Designing an antibody Fv against a DsrE family protein

The target is a DsrE family protein from Alcanivoracaceae: MNLLIARSAPARDTAVRDLADMALTLAAFAQPVTVLFSGAGVLSLLQDQHGDSELVEQLRNLPDFDIRCVAEAQAMTDQLGSDAPLIPVTPLSVSEVQALMHQATQVWGW

The starting Fv, with its heavy chain (HC) and light chain (LC) each numbered sequentially: VH: EVQLQQSGPVLVKPGASVKMSCKASGYTFTDYAINWVKQSRGKSLEWLGLIFPYDGSTTYNQKFRGKATLTVDKSSSTAYMELNSLTSEDSAVYYCARGDIIDFVLDYWGQGTLVTVSA VL: DIVMTQSHKFMSTSVGDRVSITCKASQDISFEVAWFQQKPGQSPKLLIYSASKRFTGVPDRFTGSGSGTDFTFTISSVQAEDLAVYYCQQTLSYPLTFGAGTKLELK

Modelled complex:
Amino acid sequence: MNLLIARSAPARDTAVRDLADMALTLAAFAQPVTVLFSGAGVLSLLQDQHGDSELVEQLRNLPDFDIRCVAEAQAMTDQLGSDAPLIPVTPLSVSEVQALMHQATQVWGW
Amino acid sequence: EVQLQQSGPVLVKPGASVKMSCKASGYTFTDYAINWVKQSRGKSLEWLGLIFPYDGSTTYNQKFRGKATLTVDKSSSTAYMELNSLTSEDSAVYYCARGDIIDFVLDYWGQGTLVTVSA
Amino acid sequence: DIVMTQSHKFMSTSVGDRVSITCKASQDISFEVAWFQQKPGQSPKLLIYSASKRFTGVPDRFTGSGSGTDFTFTISSVQAEDLAVYYCQQTLSYPLTFGAGTKLELK
């Protein structure tokens, strides 16, 4: 399983778009992919992306390509509160994130 | 082959506690979570929680917090569930199931432990 | 909690028929569904995960489909050994939750 970690806020740079592009490419070649939203990267899950329709479209395509999306549970609470995320994501504990990283065959950070 | 062997059926009185076991074999015990699932007669399946044997961390269904306690013994590859303050509502078959932490899939199940709470 | 609804408690069928069992999630769970078979006196057996992927050793006649909130489990040609209760389960988030089950019965 390929683990792609989104750490940067979407407004700061193009890292999240580049990550989404890589995830969709890997999935198109039938590679198992999981995307983890970590820290400030959880801001990509806000419903309001200030008119960045391309980013929203890329993120909404992830579930459609069987890409599992997960996020740090504490970061979701801190950044999203009670708001639903833009796409379905699985909240993970610290222990579960550590286990996921241990079992990944490759890990990439953005 | 992956096997989860559960302890035998128990008959207990209301107010008692029971501790049941789930012995794992055929895989690396610390690589997968052990989930616990309740099935009352003629009813659906209810997830009680899980324990990750590597670090002993637990996640409980809020409905069963305070009722169930999950532990592991890594040296014997055995998971345990203790149910306390038993009532007739606790009479059920209890399953352990191996959970993949990557996708939360419950791929292999024990045979179940029947708990009967009778006055 | 995510509620998984199987609208039919039972379905009557004959050997050789095509049968479809449905499951609806109370929210968008993308592809995060598994299907289990349970025969009397036995533990549940995983058949389908990630909506459409067959688990190891599961015959081709068992298929799954759907995404979002609406999911379908299909047996293309029912055999006598397929008479069981079938459960859907969401795997998106804790607590993991199951449908109430659909019993497949012989006419």
């Amino acid at each position: 399983m390929n683990l792609l970690i989104a750490r940067s806020a979407p407004a700061r740079d193009t890292a999240v778009r580049d990550l989404a592009d890589m995830a969709l490419t890997l999935a198109a070649f039938a590679q198992p992919v999981t995307v983890l939203f970590s820290g400030a990267g959880v801001l990509s899950l806000l419903q309001d992306q200030h008119g960045d329709s391309e980013l929203v479209e890329q993120l909404r395509n992830l579930p459609d390509f069987d890409i599992r999306c997960v996020a740090e549970a504490q970061a979701m609470t801190d950044q999203l509160g009670s708001d639903a995320p833009l796409i379905p994501v699985t909240p993970l504990s610290v222990s579960e994130v550590q286990a996921l990283m241990h079992q990944a065959t490759q890990v990439w950070g953005w | 082959e992956v096997q989860l062997q559960q302890s035998g059926p128990v008959l207990v009185k209301p107010g008692a506690s029971v501790k049941m076991s789930c012995k794992a074999s055929g895989y690396t015990f610390t690589d997968y979570a052990i989930n616990w699932v309740k099935q009352s007669r003629g009813k659906s399946l209810e997830w009680l929680g899980l324990i990750f044997p590597y670090d002993g961390s637990t996640t409980y269904n809020q409905k069963f917090r305070g009722k169930a306690t999950l532990t592991v013994d890594k040296s014997s590859s055995t998971a345990y569930m203790e149910l306390n303050s038993l009532t007739s509502e606790d009479s059920a078959v209890y399953y352990c199931a191996r959970g993949d932490i990557i996708d939360f899939v419950l791929d292999y199940w024990g045979q179940g432990t029947l708990v009967t709470v009778s006055a | 909690d995510i509620v998984m609804t199987q609208s039919h408690k039972f379905m009557s069928t004959s050997v050789g028929d095509r049968v479809s069992i449905t499951c609806k999630a109370s929210q968008d769970i993308s592809f995060e569904v598994a299907w289990f078979q349970q025969k009397p006196g036995q533990s549940p057996k995983l058949l389908i995960y990630s909506a459409s992927k067959r688990f190891t050793g599961v015959p081709d006649r068992f298929t799954g489909s759907g995404s979002g909130t609406d999911f379908t489990f299909t047996i293309s040609s029912v055999q006598a050994e397929d008479l069981a209760v079938y459960y859907c389960q969401q795997t998106l988030s804790y607590p993991l939750t199951f449908g109430a089950g659909t019993k497949l019965e012989l006419k």

All structures and binding changes here are computational predictions, not laboratory observations.

1. Problem: LC Leu92 rests against target Pro88 and Val89 and makes a backbone hydrogen bond to Thr90. Would Leu92Tyr strengthen the binder's grip? Solution: No, the predicted grip is far weaker. The variant cannot be placed reliably on the target, perhaps because the ring is too bulky for this spot. The starting design remains the reference, the best design so far.

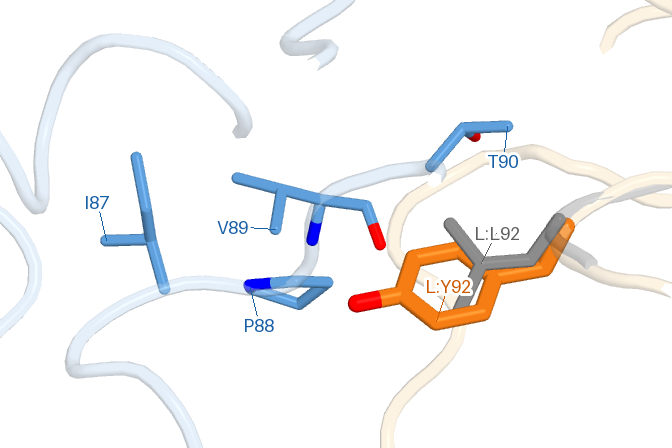
LC Leu92Tyr laid onto the reference pose near target Ile87, Pro88, Val89 and Thr90, with the old side chain gray, the new one orange and target residues blue. These views use one predicted model apiece and draw its polar contacts as dashes; the text goes by what most predictions agree on, which may be fewer bonds.

2. Problem: HC Asp100, in CDR-H3, only grazes target Gln103. True or false: Asp100Gln would outperform the reference. Solution: False, the two are predicted to tie. Glutamine finds no lasting contact, although LC Thr91 gains a backbone hydrogen bond to target Arg68. This side chain seems peripheral, and the reference stands.

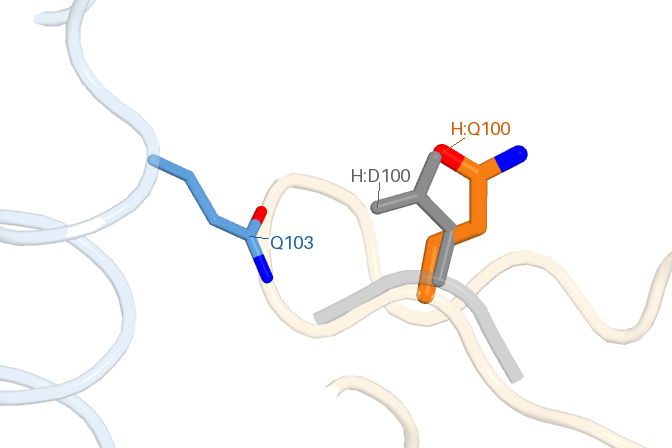
HC Asp100Gln beside target Gln103.

3. Problem: HC Asp100 skims target Gln103, while LC Phe31, in CDR-L1, lies against target Asp66, Ile67 and Arg68. Compare HC Asp100Thr/LC Phe31Tyr with the reference: which binds more tightly? Solution: The reference does, by a wide predicted margin. The variant has no dependable bound structure, and this round alone cannot say which substitution is responsible.

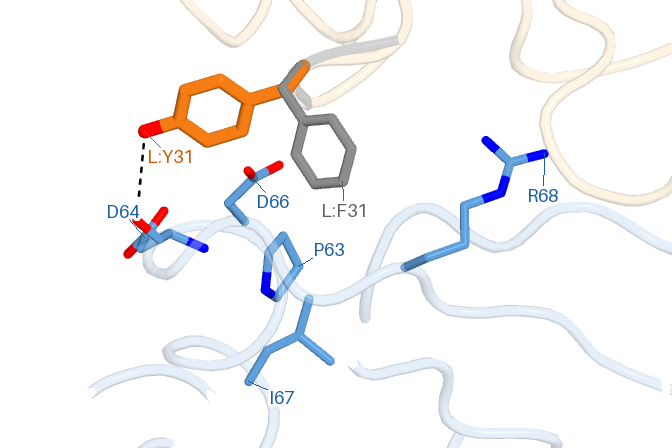
LC Phe31Tyr with target Pro63, Asp64, Asp66, Ile67 and Arg68.

4. Problem: HC Asp103, in CDR-H3, just brushes target Arg68. Does Asp103Asn improve recognition of the target? Solution: Yes, predicted recognition improves, and this variant becomes the reference. Asparagine meets Arg68 just as lightly, while HC Ser57 gains a hydrogen bond to target Ser95. Removing a negative charge near an arginine is not an obvious gain, so the benefit may be indirect.

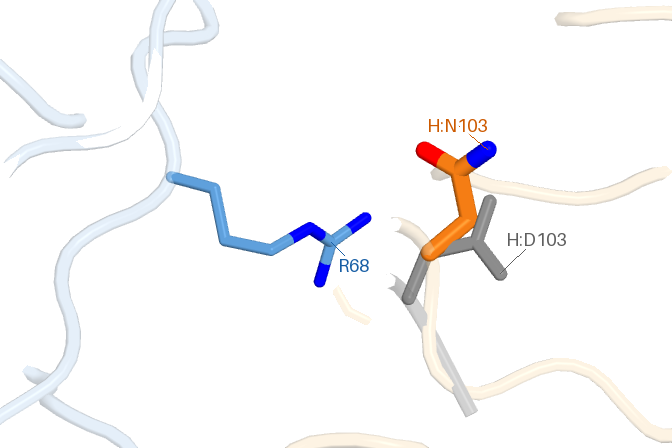
HC Asp103Asn beside target Arg68.

5. Problem: HC Ser57, in CDR-H2, hydrogen-bonds to target Ser95, and LC Asp28 grazes target Pro88. Does HC Ser57Thr/LC Asp28Phe weaken the interaction? Solution: Yes, the modelled interaction weakens, and both are dropped. Threonine keeps the bond and adds packing against Ser95. Phenylalanine settles onto Pro88, but LC Ser30 loses its contact there. The ring may displace its neighbor, though either substitution could be at fault.

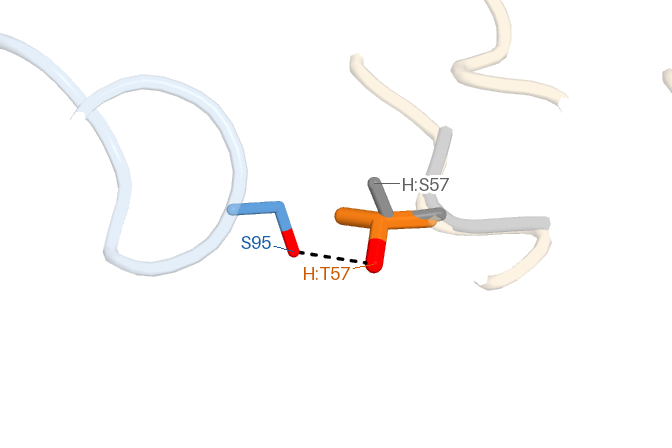
HC Ser57Thr beside target Ser95.

6. Problem: In the reference, LC Phe31 covers target Pro63, Asp66, Ile67 and Arg68. Would Phe31Ile strengthen the grip? Solution: No, predicted binding falls sharply, so phenylalanine stays. Isoleucine manages only a glancing contact with Asp66. LC Lys53 gains a salt bridge to that aspartate, and HC Ile101 trades target Glu96 for Gln103. A short, branched side chain probably cannot replace the ring's broad face.

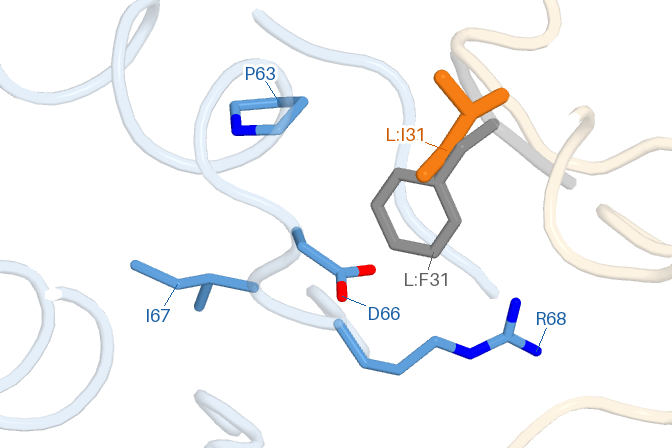
LC Phe31Ile with target Pro63, Asp66, Ile67 and Arg68.

7. Problem: In CDR-H3, HC Ile102 contacts target Met1 and makes a backbone hydrogen bond to Arg68, while HC Phe104 leans on target Thr90 and Leu92. True or false: Ile102Val/Phe104Met would outperform the reference. Solution: True, the pair is predicted to bind better and becomes the reference. Valine keeps both contacts and adds target Gln103. Methionine keeps Thr90 and exchanges Leu92 for Arg68. Slimmer side chains may let the loop fit more closely, but neither can be credited alone.

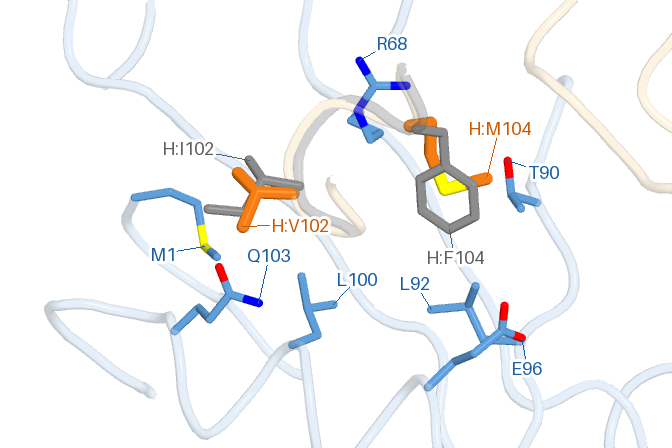
HC Ile102Val/Phe104Met among target residues including Met1, Arg68, Thr90, Leu92 and Gln103.

8. Problem: HC Ser57 still hydrogen-bonds to Ser95, in a target helix. Compare Ser57Arg with the reference: which binds more tightly? Solution: The reference is predicted to bind far more tightly. No trustworthy complex emerges for the variant. A long, charged arginine plausibly does not fit where serine makes a close polar contact.

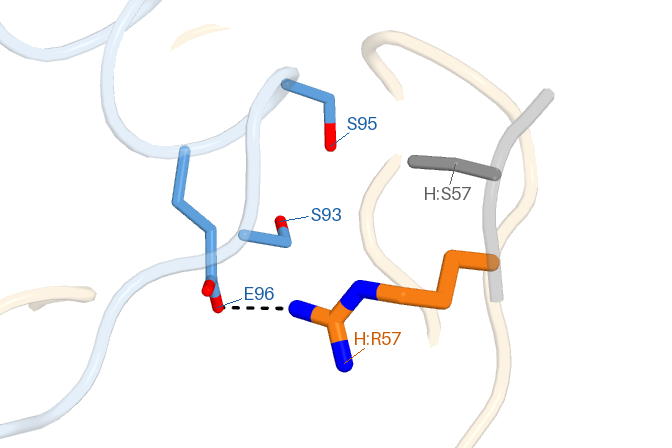
HC Ser57Arg with target Ser93, Ser95 and Glu96.

9. Problem: LC Asp28 brushes Pro88, in a target loop, and LC Ser30 sits against it. Does Asp28Thr/Ser30Pro improve recognition? Solution: No, computed recognition is much worse, and the reference holds. Threonine only grazes Pro88, while the new proline contacts target Pro63 and Pro88. Target Arg68, however, loses its salt bridge with LC Glu32 and its hydrogen bonds with LC Ser50 and the HC Asn103 backbone. Proline may reshape CDR-L1 and upset this network, though it is not tested separately.

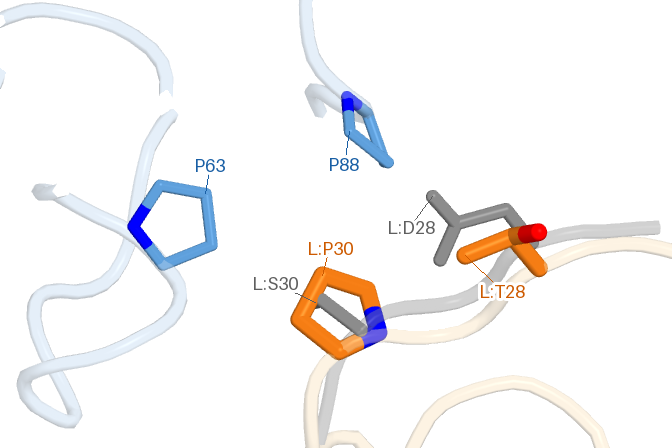
LC Asp28Thr/Ser30Pro with target Pro63 and Pro88.

10. Problem: HC Leu50 hardly reaches target Glu96, whereas HC Ile101 presses against Glu96 and Ala99 on the target helix. Does Leu50His/Ile101Thr weaken the interaction? Solution: Yes, the predicted interaction is far weaker, and neither is kept. Histidine stays at the fringe of Glu96, and threonine merely skims both helix residues. Lost hydrophobic packing is a likely cause, although histidine may contribute.

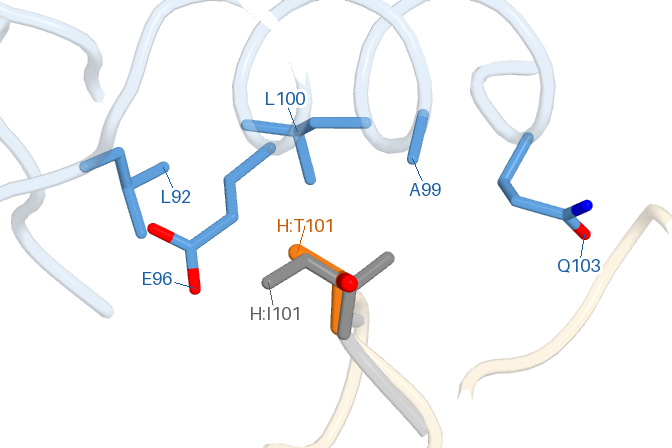
HC Ile101Thr with target Leu92, Glu96, Ala99, Leu100 and Gln103.

11. Problem: HC Val102 touches target Met1 and Gln103, and both it and HC Asn103 make backbone hydrogen bonds to target Arg68. Would Val102Met/Asn103Phe strengthen the grip? Solution: No, the modelled grip weakens, leaving the reference unchanged. Methionine preserves the packing, but phenylalanine finds no stable partner. Arg68 loses both backbone bonds and its bond to LC Ser50, gaining one to the HC Ile101 backbone. The added bulk seems to shift the loop around the arginine.

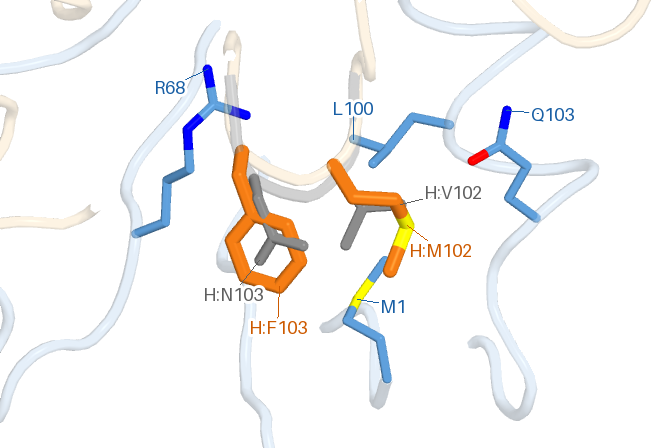
HC Val102Met/Asn103Phe with target Met1, Arg68, Leu100 and Gln103.

12. Problem: HC Gly99, at the start of CDR-H3, has no consistent contact with the target. True or false: Gly99Leu would outperform the reference. Solution: True, predicted binding improves, and this is the new reference. Leucine has no regular contact either, but HC Ile101 now reaches target Leu100. Replacing a flexible glycine may steady the loop in a useful shape.

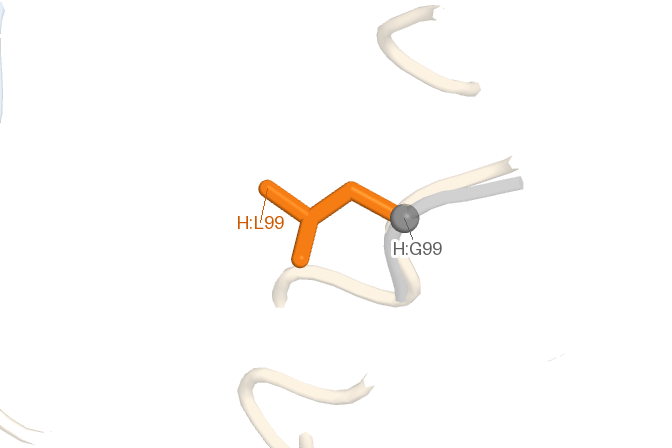
HC Gly99Leu, with no target residue near enough to draw.

13. Problem: LC Phe31 lies across target Asp66, Ile67 and Arg68. Compare Phe31Tyr alone with the reference: which binds more tightly? Solution: The reference does, by a large computed margin. Tyrosine contacts target Asp64 and Asp66, leaving Ile67 and Arg68. LC Lys53 gains a salt bridge to Asp66, while HC Asp31 loses its backbone hydrogen bond to target Gln103. The extra hydroxyl probably forces the ring out of place, which could also account for round 3.

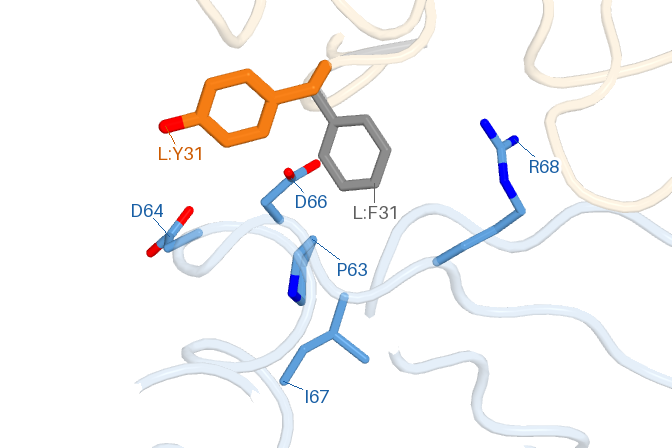
LC Phe31Tyr beside target Pro63, Asp64, Asp66, Ile67 and Arg68.

14. Problem: LC Glu32 forms a salt bridge with target Arg68. Does Glu32Pro improve recognition? Solution: No, predicted recognition worsens, so glutamate stays. Proline scarcely meets Arg68, and HC Ile101 loses target Leu100. The missing charge pair is the simplest explanation, though proline may also strain the loop.

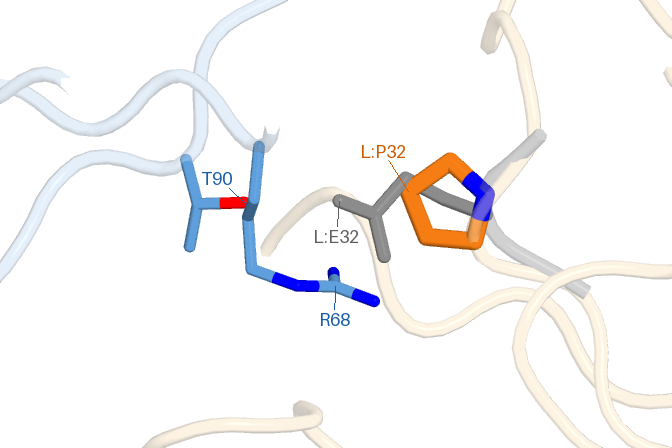
LC Glu32Pro with target Arg68 and Thr90.

15. Problem: HC Asp55 hydrogen-bonds to target Ser95, and LC Glu32 pairs with target Arg68. Does HC Asp55Arg/LC Glu32Ile weaken the interaction? Solution: Yes, the modelled interaction is far weaker, and both are discarded. The new arginine only brushes target Gln98, and isoleucine holds no contact, although HC Phe52 picks up target Glu96. Losing two polar anchors probably explains the drop, but their shares cannot be separated.

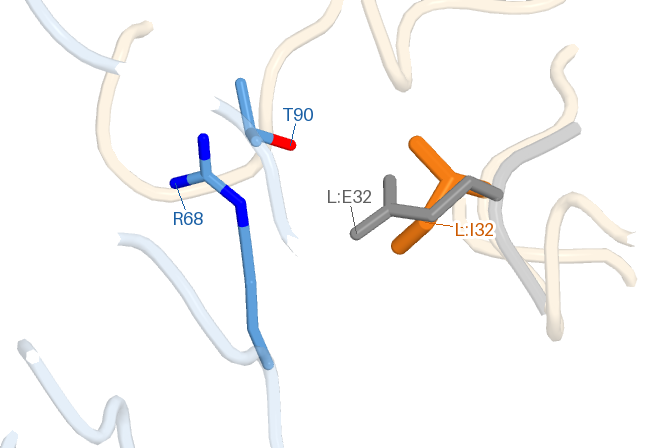
LC Glu32Ile with target Arg68 and Thr90.

The best design is the reference from round 12, which carries HC Gly99Leu/Ile102Val/Asp103Asn/Phe104Met and an unchanged LC. It is predicted to bind far better than the start, with a confidently modelled interface.

Its sequence: VH: EVQLQQSGPVLVKPGASVKMSCKASGYTFTDYAINWVKQSRGKSLEWLGLIFPYDGSTTYNQKFRGKATLTVDKSSSTAYMELNSLTSEDSAVYYCARLDIVNMVLDYWGQGTLVTVSA VL: DIVMTQSHKFMSTSVGDRVSITCKASQDISFEVAWFQQKPGQSPKLLIYSASKRFTGVPDRFTGSGSGTDFTFTISSVQAEDLAVYYCQQTLSYPLTFGAGTKLELK

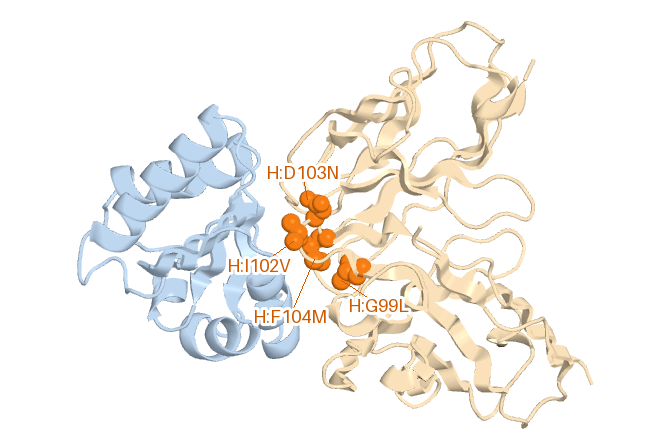
The final complex, with the target pale blue, the binder pale orange and the side chains that differ from the start as orange spheres.

What does this target want from a binder? The predictions favor surrounding target Arg68, with a carboxylate at LC Glu32, a hydroxyl at LC Ser50 and backbone hydrogen bonds from HC Val102 and Asn103. Beside it they favor phenylalanine at LC position 31, where both isoleucine and tyrosine fare far worse.

Along the target helix from Ser95 to Gln103, they favor small polar side chains at HC Asp55 and Ser57, with hydrophobic packing from HC Phe52 and Ile101. Near target Pro88, they favor keeping LC Ser30 and Leu92. The predicted gains all come from HC substitutions in CDR-H3: leucine for glycine at 99, a neutral amide at 103, and valine and methionine together at 102 and 104.

The predictions argue against arginine facing target Ser95, tyrosine at LC position 92, and substitutions that strip target Arg68 of its polar partners, even when they add packing elsewhere.